Designing a minibinder against a HicB family protein

The target is a HicB family protein from Eubacteriales, possibly a single domain of it.

Target sequence: MKNNYTYPAKIKRTVEEIVLEFVDFPNVIAIANSEEGLIEIAQEALALSILDCMDQGKEPPSASVVEEGAVYVHVWLPYYKNMAKEVYVKKTVTIPQWLDILAKENNVNFSACLVKGIKEELGI

Starting binder: NEEEEEEESEEEQEEKNIIRLRIRFLERQIEIISSALARGSSNPARARQVLSDLESHVKSLKRRLAQ

A model of the two together, with the target as the first chain:
């Protein structure tokens, strides 16, 4: 499995924003007000596109060679896969029966709701 | 009728974790592009098309996560 991906991108600067676009992923853009946040946003967008290709069973496109005016954006995919890892623990909880019935009828994801509820209580 | 607890393998849990990360990245990008449109993007037609695709993608991923 390939772990490292590098793709050329071009930066267009306007008065109001800096836009980074990937040659090999025309639907992928990164926008920032300054250069300082731009590369991180670009890396996230690129990683997302690569993960999307893999989810669809497709190979990511071959990286184009751009001789002039390109910034090369590098993604180490294990970093993002490791960031996605969350250690999940099993919790046995009880809820009122009427709520359980409604939740099941509406295909509610109990784990997702619990995580969201706890995050809201904690302000995160 | 006996209610079974949902049990997921490590592989299934890792797949869901990656889906959650993708949703987080998509939602961040949706926010960025929406803000750019509000400020007067240099290419609003392209930005609207990208935004529509991202929103559709988020809905699809959230649906998969609910299964």
């Amino acid at each position: 499995m390939k772990n490292n991906y590098t793709y050329p991108a071009k930066i267009k600067r306007t008065v109001e924003e800096i836009v980074l676009e990937f040659v090999d992923f025309p639907n992928v853009i990164a926008i920032a007000n300054s250069e300082e946040g731009l590369i991180e946003i670009a890396q996230e967008a690129l990683a997302l596109s690569i993960l999307d290709c893999m989810d669809q069973g497709k190979e990511p496109p071959s990286a184009s060679v751009v001789e002039e005016g390109a910034v090369y954006v590098h993604v180490w995919l294990p970093y993002y896969k490791n960031m996605a890892k969350e250690v999940y623990v099993k919790k046995t909880v009880t809820i009122p029966q009427w709520l359980d019935i409604l939740a099941k009828e509406n295909n509610v994801n109990f784990s997702a709701c619990l995580v969201k509820g706890i995050k809201e209580e904690l302000g995160i | 009728n006996e209610e079974e607890e949902e049990e997921e393998s490590e592989e299934e849990q890792e797949e869901k974790n990656i889906i959650r990360l993708r949703i987080r990245f998509l939602e961040r990008q949706i926010e960025i592009i929406s803000s750019a449109l509000a400020r007067g993007s240099s290419n609003p037609a392209r930005a609207r098309q990208v935004l529509s695709d991202l929103e559709s993608h988020v809905k699809s991923l959230k649906r998969r996560l609910a299964q």

All structures and effects on binding described here are computed, and none has been tested by experiment.

What does E6A+S41A+Q49R, in the binder's loops and second helix, do to the starting design?

Prediction: The combination is expected to help and becomes the best design so far. Positions 6 and 49 make no lasting target contact before or after, and A41 only grazes target E17, as the serine did. Elsewhere, binder R24 gains a salt bridge to target E86, while binder I18 loses contact with target L51. These shifts do not clearly explain the gain, and no single replacement can take the credit.

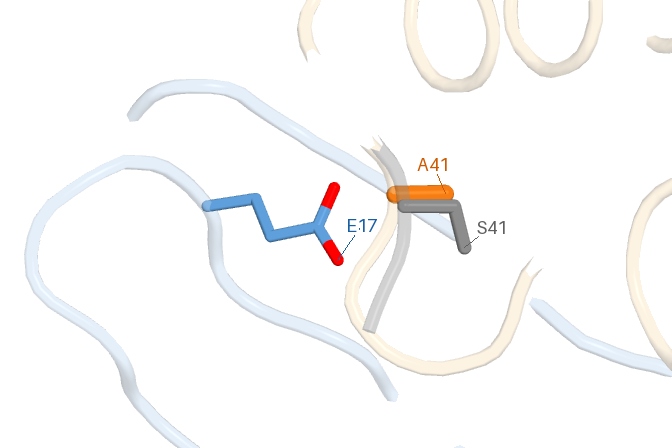
S41A beside target E17, with the old side chain in gray, the new one in orange and target residues in blue. The close-ups each come from a single predicted structure, whose polar contacts are dashed; some don't hold up in repeat predictions, and the text doesn't count them.

With that mutant as the base, how does F25Y in the first helix fare?

Prediction: It comes out far behind. Binder F25 lies against target E44, Y80 and M83, whereas the tyrosine mutant cannot be placed reliably on the target. Tyrosine adds only a hydroxyl, so the site may lack room for it or a partner to hydrogen bond with it.

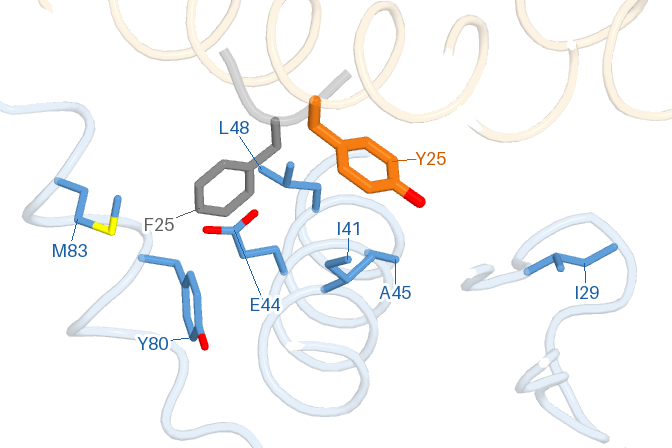
F25Y among target I29, I41, E44, A45, L48, Y80 and M83.

What about D53Q, in the binder's second helix?

Prediction: This replacement is expected to hurt badly. D53 has no persistent target contact in the best design so far, yet glutamine leaves the binding arrangement uncertain. The contacts do not explain why.

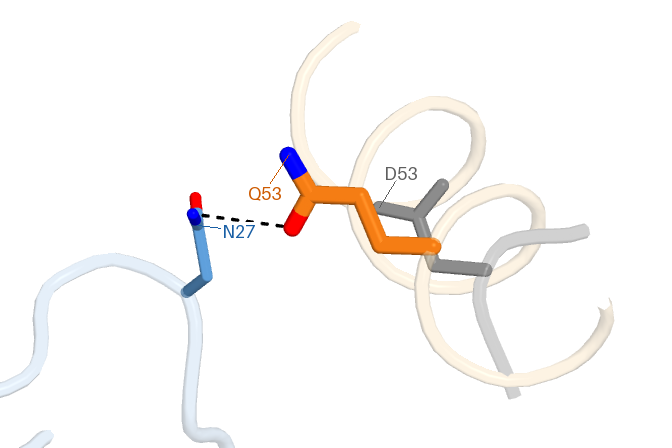
D53Q near target N27.

Does it matter if the binder's first helix takes an isomer of leucine, with L21I?

Prediction: The mutant is expected to be a much weaker binder. L21 nestles against target Y80, M83 and A84, and with isoleucine no convincing complex emerges. Isoleucine is just as hydrophobic but branches closer to the backbone, which suggests that this patch is sensitive to shape.

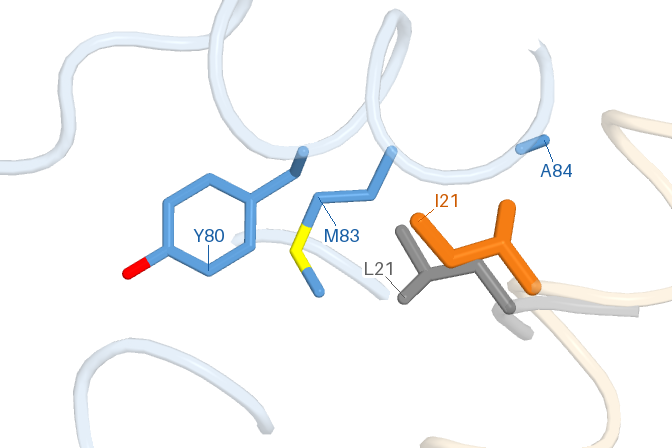
L21I with target Y80, M83 and A84.

How does the same helix respond to E14Q+I18L+L21F?

Prediction: The set is predicted to be very harmful. Binder E14 only brushes target K85, and I18 is similarly light on K81 and A84, while L21 sits firmly against Y80, M83 and A84. The mutant has no dependable placement. A bulky ring at 21 is a plausible cause, given the result with isoleucine, but the other replacements may contribute.

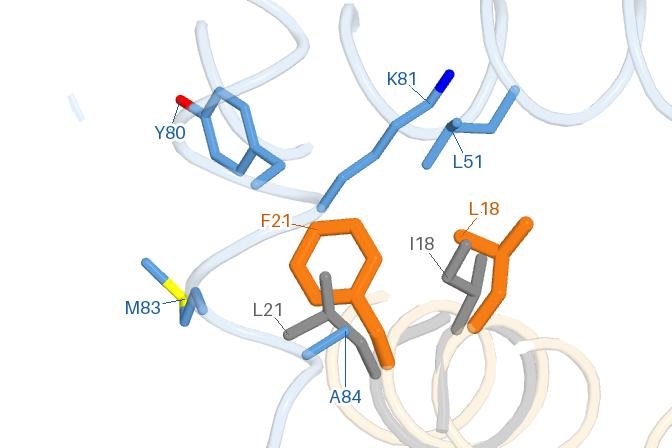
L21F and I18L laid onto the earlier design's pose, near target L51, Y80, K81, M83 and A84.

What happens when R46L exchanges a charged side chain for a hydrophobic one in the second helix?

Prediction: This mutant comes out ahead and is carried forward. Binder R46 rests against target E21 and forms a salt bridge with it, whereas leucine makes only glancing contact with E21, P26, N27 and I29. The bridge from binder R24 to target E86 also disappears. In return, binder Q29 settles against target A45, I33 against target I31, and V50 against target N27. The smaller side chain may let the helices seat more closely, outweighing the lost charge pairs.

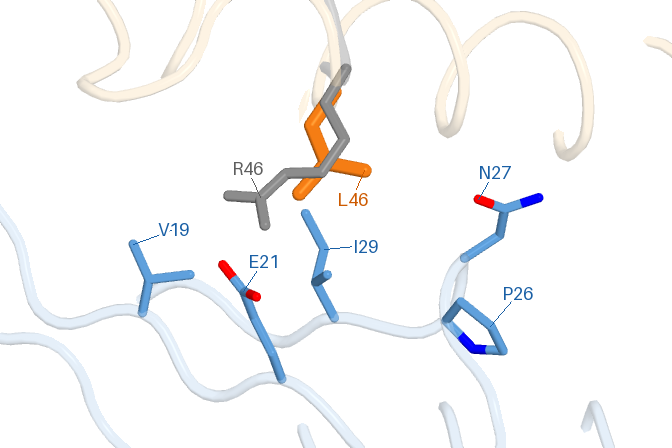
R46L with target V19, E21, P26, N27 and I29.

Building on that design, where does N17T+R22K+L26S in the first helix lead?

Prediction: It is expected to hurt. Binder T17 keeps the asparagine's contact with target A84 and adds K85, and K22 preserves the arginine's salt bridges to target D52 and D55. Serine at 26, however, hardly reaches target L48, which leucine covered. Binder I18 gains contact with target K81, but L21 loses M83, I33 loses I31, and Q29 loses its hydrogen bond to the backbone of I41. Poorer hydrophobic packing could explain the decline, though no replacement is isolated.

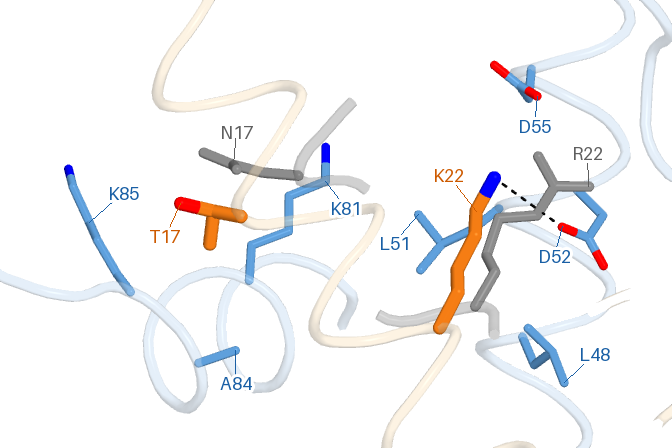
R22K and N17T with target L48, L51, D52, D55, K81, A84 and K85.

What does D53Q do now that the binder carries L46?

Prediction: Again it falls far behind. This time there is a contact to lose, since binder D53 hydrogen bonds to target N27, and the glutamine mutant finds no clear position on the target. The short carboxylate may suit N27, but that cannot be the whole explanation, because glutamine also fared badly without a steady bond there.

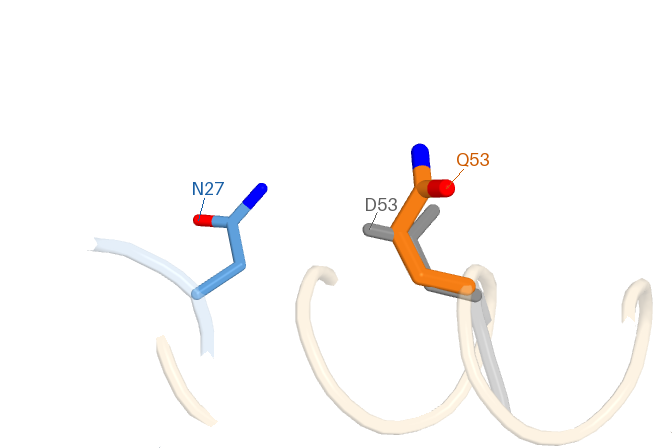
D53Q laid onto the earlier design's pose, beside target N27.

What follows from R22V, in the first helix?

Prediction: A much weaker binder is expected. Binder R22 lies along target L48 and L51 and forms salt bridges with D52 and D55. With valine, the model cannot settle on a complex. Valine has neither the reach nor the positive charge, both of which probably matter beside these aspartates.

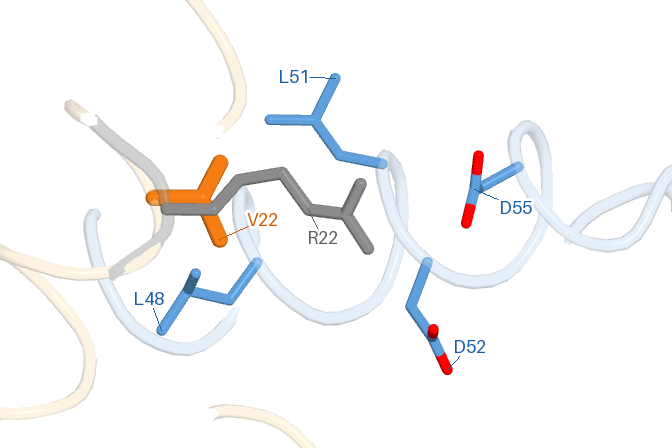
R22V laid onto the earlier design's pose, with target L48, L51, D52 and D55.

And R28A, farther along that helix?

Prediction: It is predicted to be very harmful. Binder R28 leans against target E44 and pairs with its charge. Alanine can do neither, and the mutant's placement becomes unreliable. This salt bridge appears to matter much more than the one given up at binder position 46.

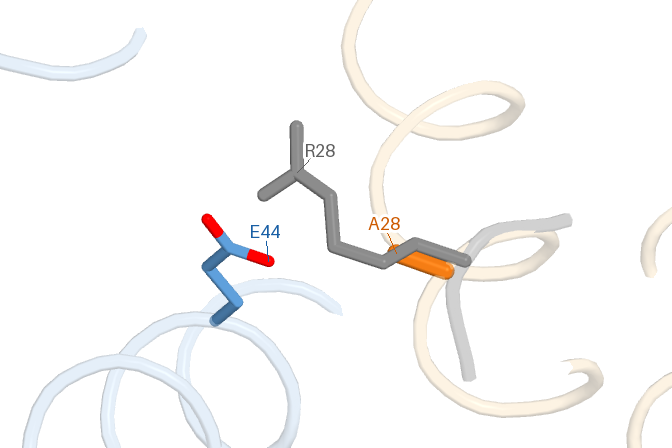
R28A laid onto the earlier design's pose, beside target E44.

Returning to binder position 25, what is the effect of F25M?

Prediction: Methionine is predicted to be helpful, and this mutant becomes the best design so far. In this background F25 contacts target E44, L48, Y80 and M83, and M25 keeps all but M83. Binder L46 now rests against target I29 and R49 hydrogen bonds to target N27, while R28 loses its packing against E44 but keeps the salt bridge. A flexible hydrophobic chain may fit this site more easily than a rigid ring, consistent with tyrosine's poor showing.

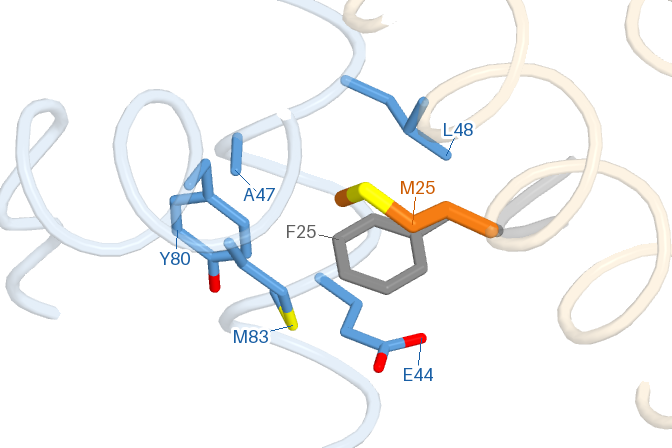
F25M with target E44, A47, L48, Y80 and M83.

How does that design take E14G+L46F+D53E, spread over both helices?

Prediction: The mutant comes out far behind. Beforehand, binder E14 skims target K85, L46 sits against target I29, and D53 bonds to target N27. Afterward, no trustworthy arrangement is found. Glycine could loosen the helix, phenylalanine could crowd I29, and glutamate could overreach N27, but these possibilities cannot be separated.

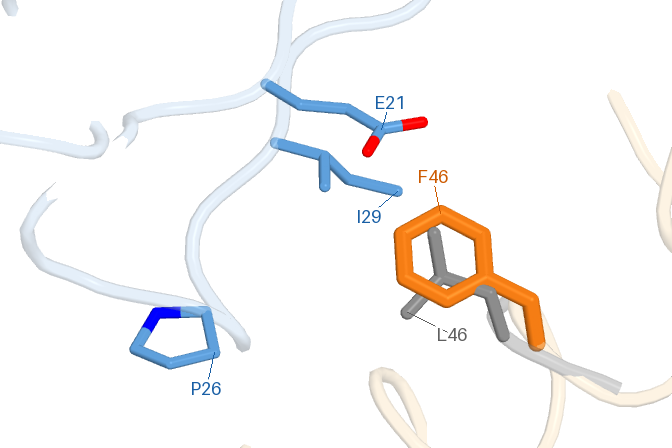
L46F laid onto the earlier design's pose, near target E21, P26 and I29.

What should we expect of M25E+I32L+V50A, also spanning both helices?

Prediction: Together they are expected to hurt severely. The binder adopts a different pose. Position 25 leaves target E44, L48 and Y80, and its new negative charge ends up close to that of target E21. Binder position 32 moves from target I31 and I41 to N27, while position 50 leaves N27 and I29 for a faint touch on L48. Putting a charge into a largely hydrophobic site may drive the rearrangement, although the other replacements alter packing too.

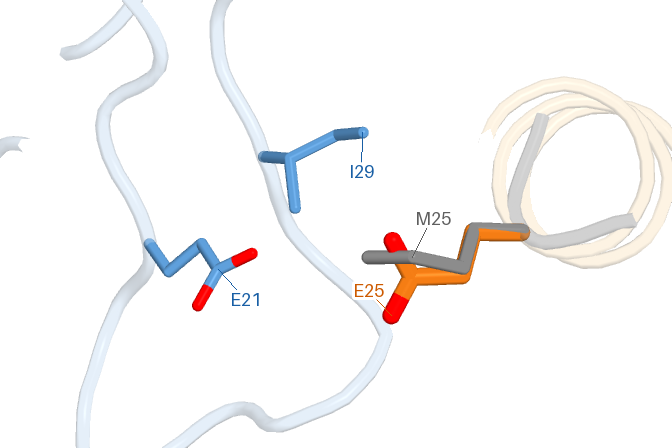
M25E near target E21 and I29, with the old binder laid onto the new pose.

What if A41S restores the original serine in the loop between the binder's helices?

Prediction: It is predicted to be harmless, with no clear benefit, so A41 stays. Serine hydrogen bonds to target E17, which alanine scarcely contacts. A loop hydrogen bond may gain little when water can satisfy both partners. The result also suggests that S41A was not the main source of the first mutant's gain.

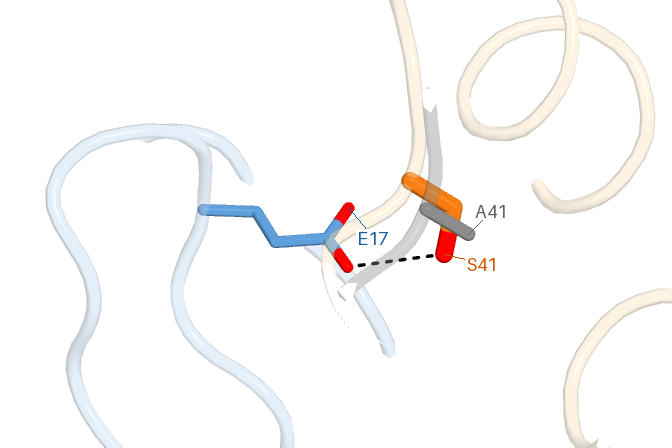
A41S beside target E17.

How does I33D, late in the first helix, turn out?

Prediction: It is expected to make a far weaker binder. Binder I33 covers target I29 and I31, and the aspartate mutant yields no credible complex. These strand isoleucines offer a hydrophobic surface, where a carboxylate would probably lose water without gaining a partner.

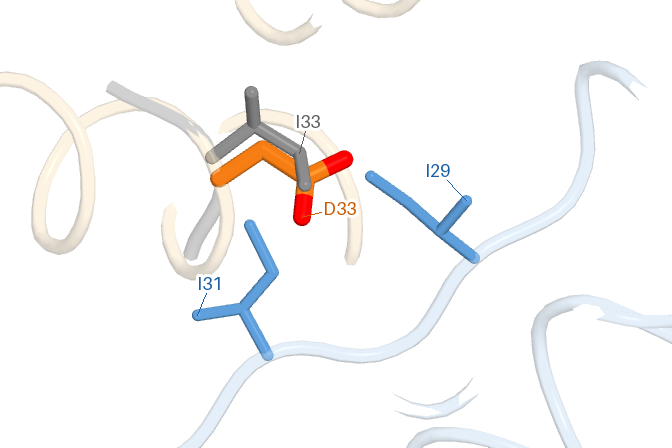
I33D laid onto the earlier design's pose, with target I29 and I31.

What does an aromatic ring do one turn earlier, with Q29F?

Prediction: This mutant lands far behind. Binder Q29 touches target A45 and hydrogen bonds to the backbone of target I41. Phenylalanine contacts I41, E44, A45 and L48 but cannot make that bond. Binder S42 also loses its packing against target E17, and L46 against target I29. The ring seems to gain local contact at the cost of a polar anchor and the fit elsewhere.

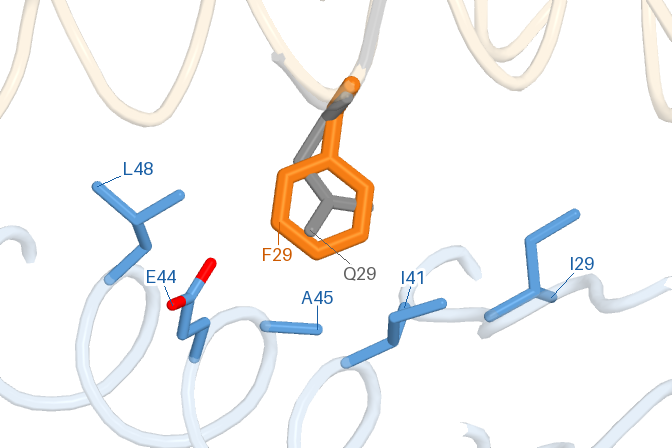
Q29F among target I29, I41, E44, A45 and L48, with the old binder laid onto the new pose.

The best design overall carries E6A+F25M+S41A+R46L+Q49R. It comes out far ahead of the start in the prediction, with a confidently modeled interface.

Final binder: NEEEEAEESEEEQEEKNIIRLRIRMLERQIEIISSALARGASNPALARRVLSDLESHVKSLKRRLAQ

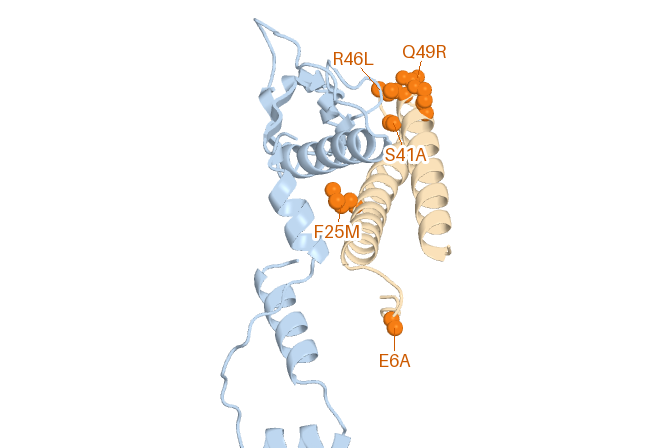
The final complex, with the target in pale blue, the binder in pale orange and side chains that differ from the start as orange spheres.

What, then, does this target want from a binder? Along the first helix, the predictions favor well-fitted hydrophobic side chains: leucine at 21 against target Y80, M83 and A84, methionine at 25 against E44, L48 and Y80, and isoleucine at 33 over I29 and I31. Binder L26 and I32 extend that surface, though neither is tested alone. They also favor arginine at 22 for target D52 and D55, arginine at 28 for E44, and glutamine at 29 for the backbone of I41.

On the second helix, the predictions prefer leucine to arginine at 46, beside target I29, and aspartate to glutamine at 53, which joins binder R49 and V50 around target N27. They disfavor isoleucine at 21, tyrosine at 25, phenylalanine at 29, acids on the hydrophobic face, and small uncharged replacements for R22 or R28.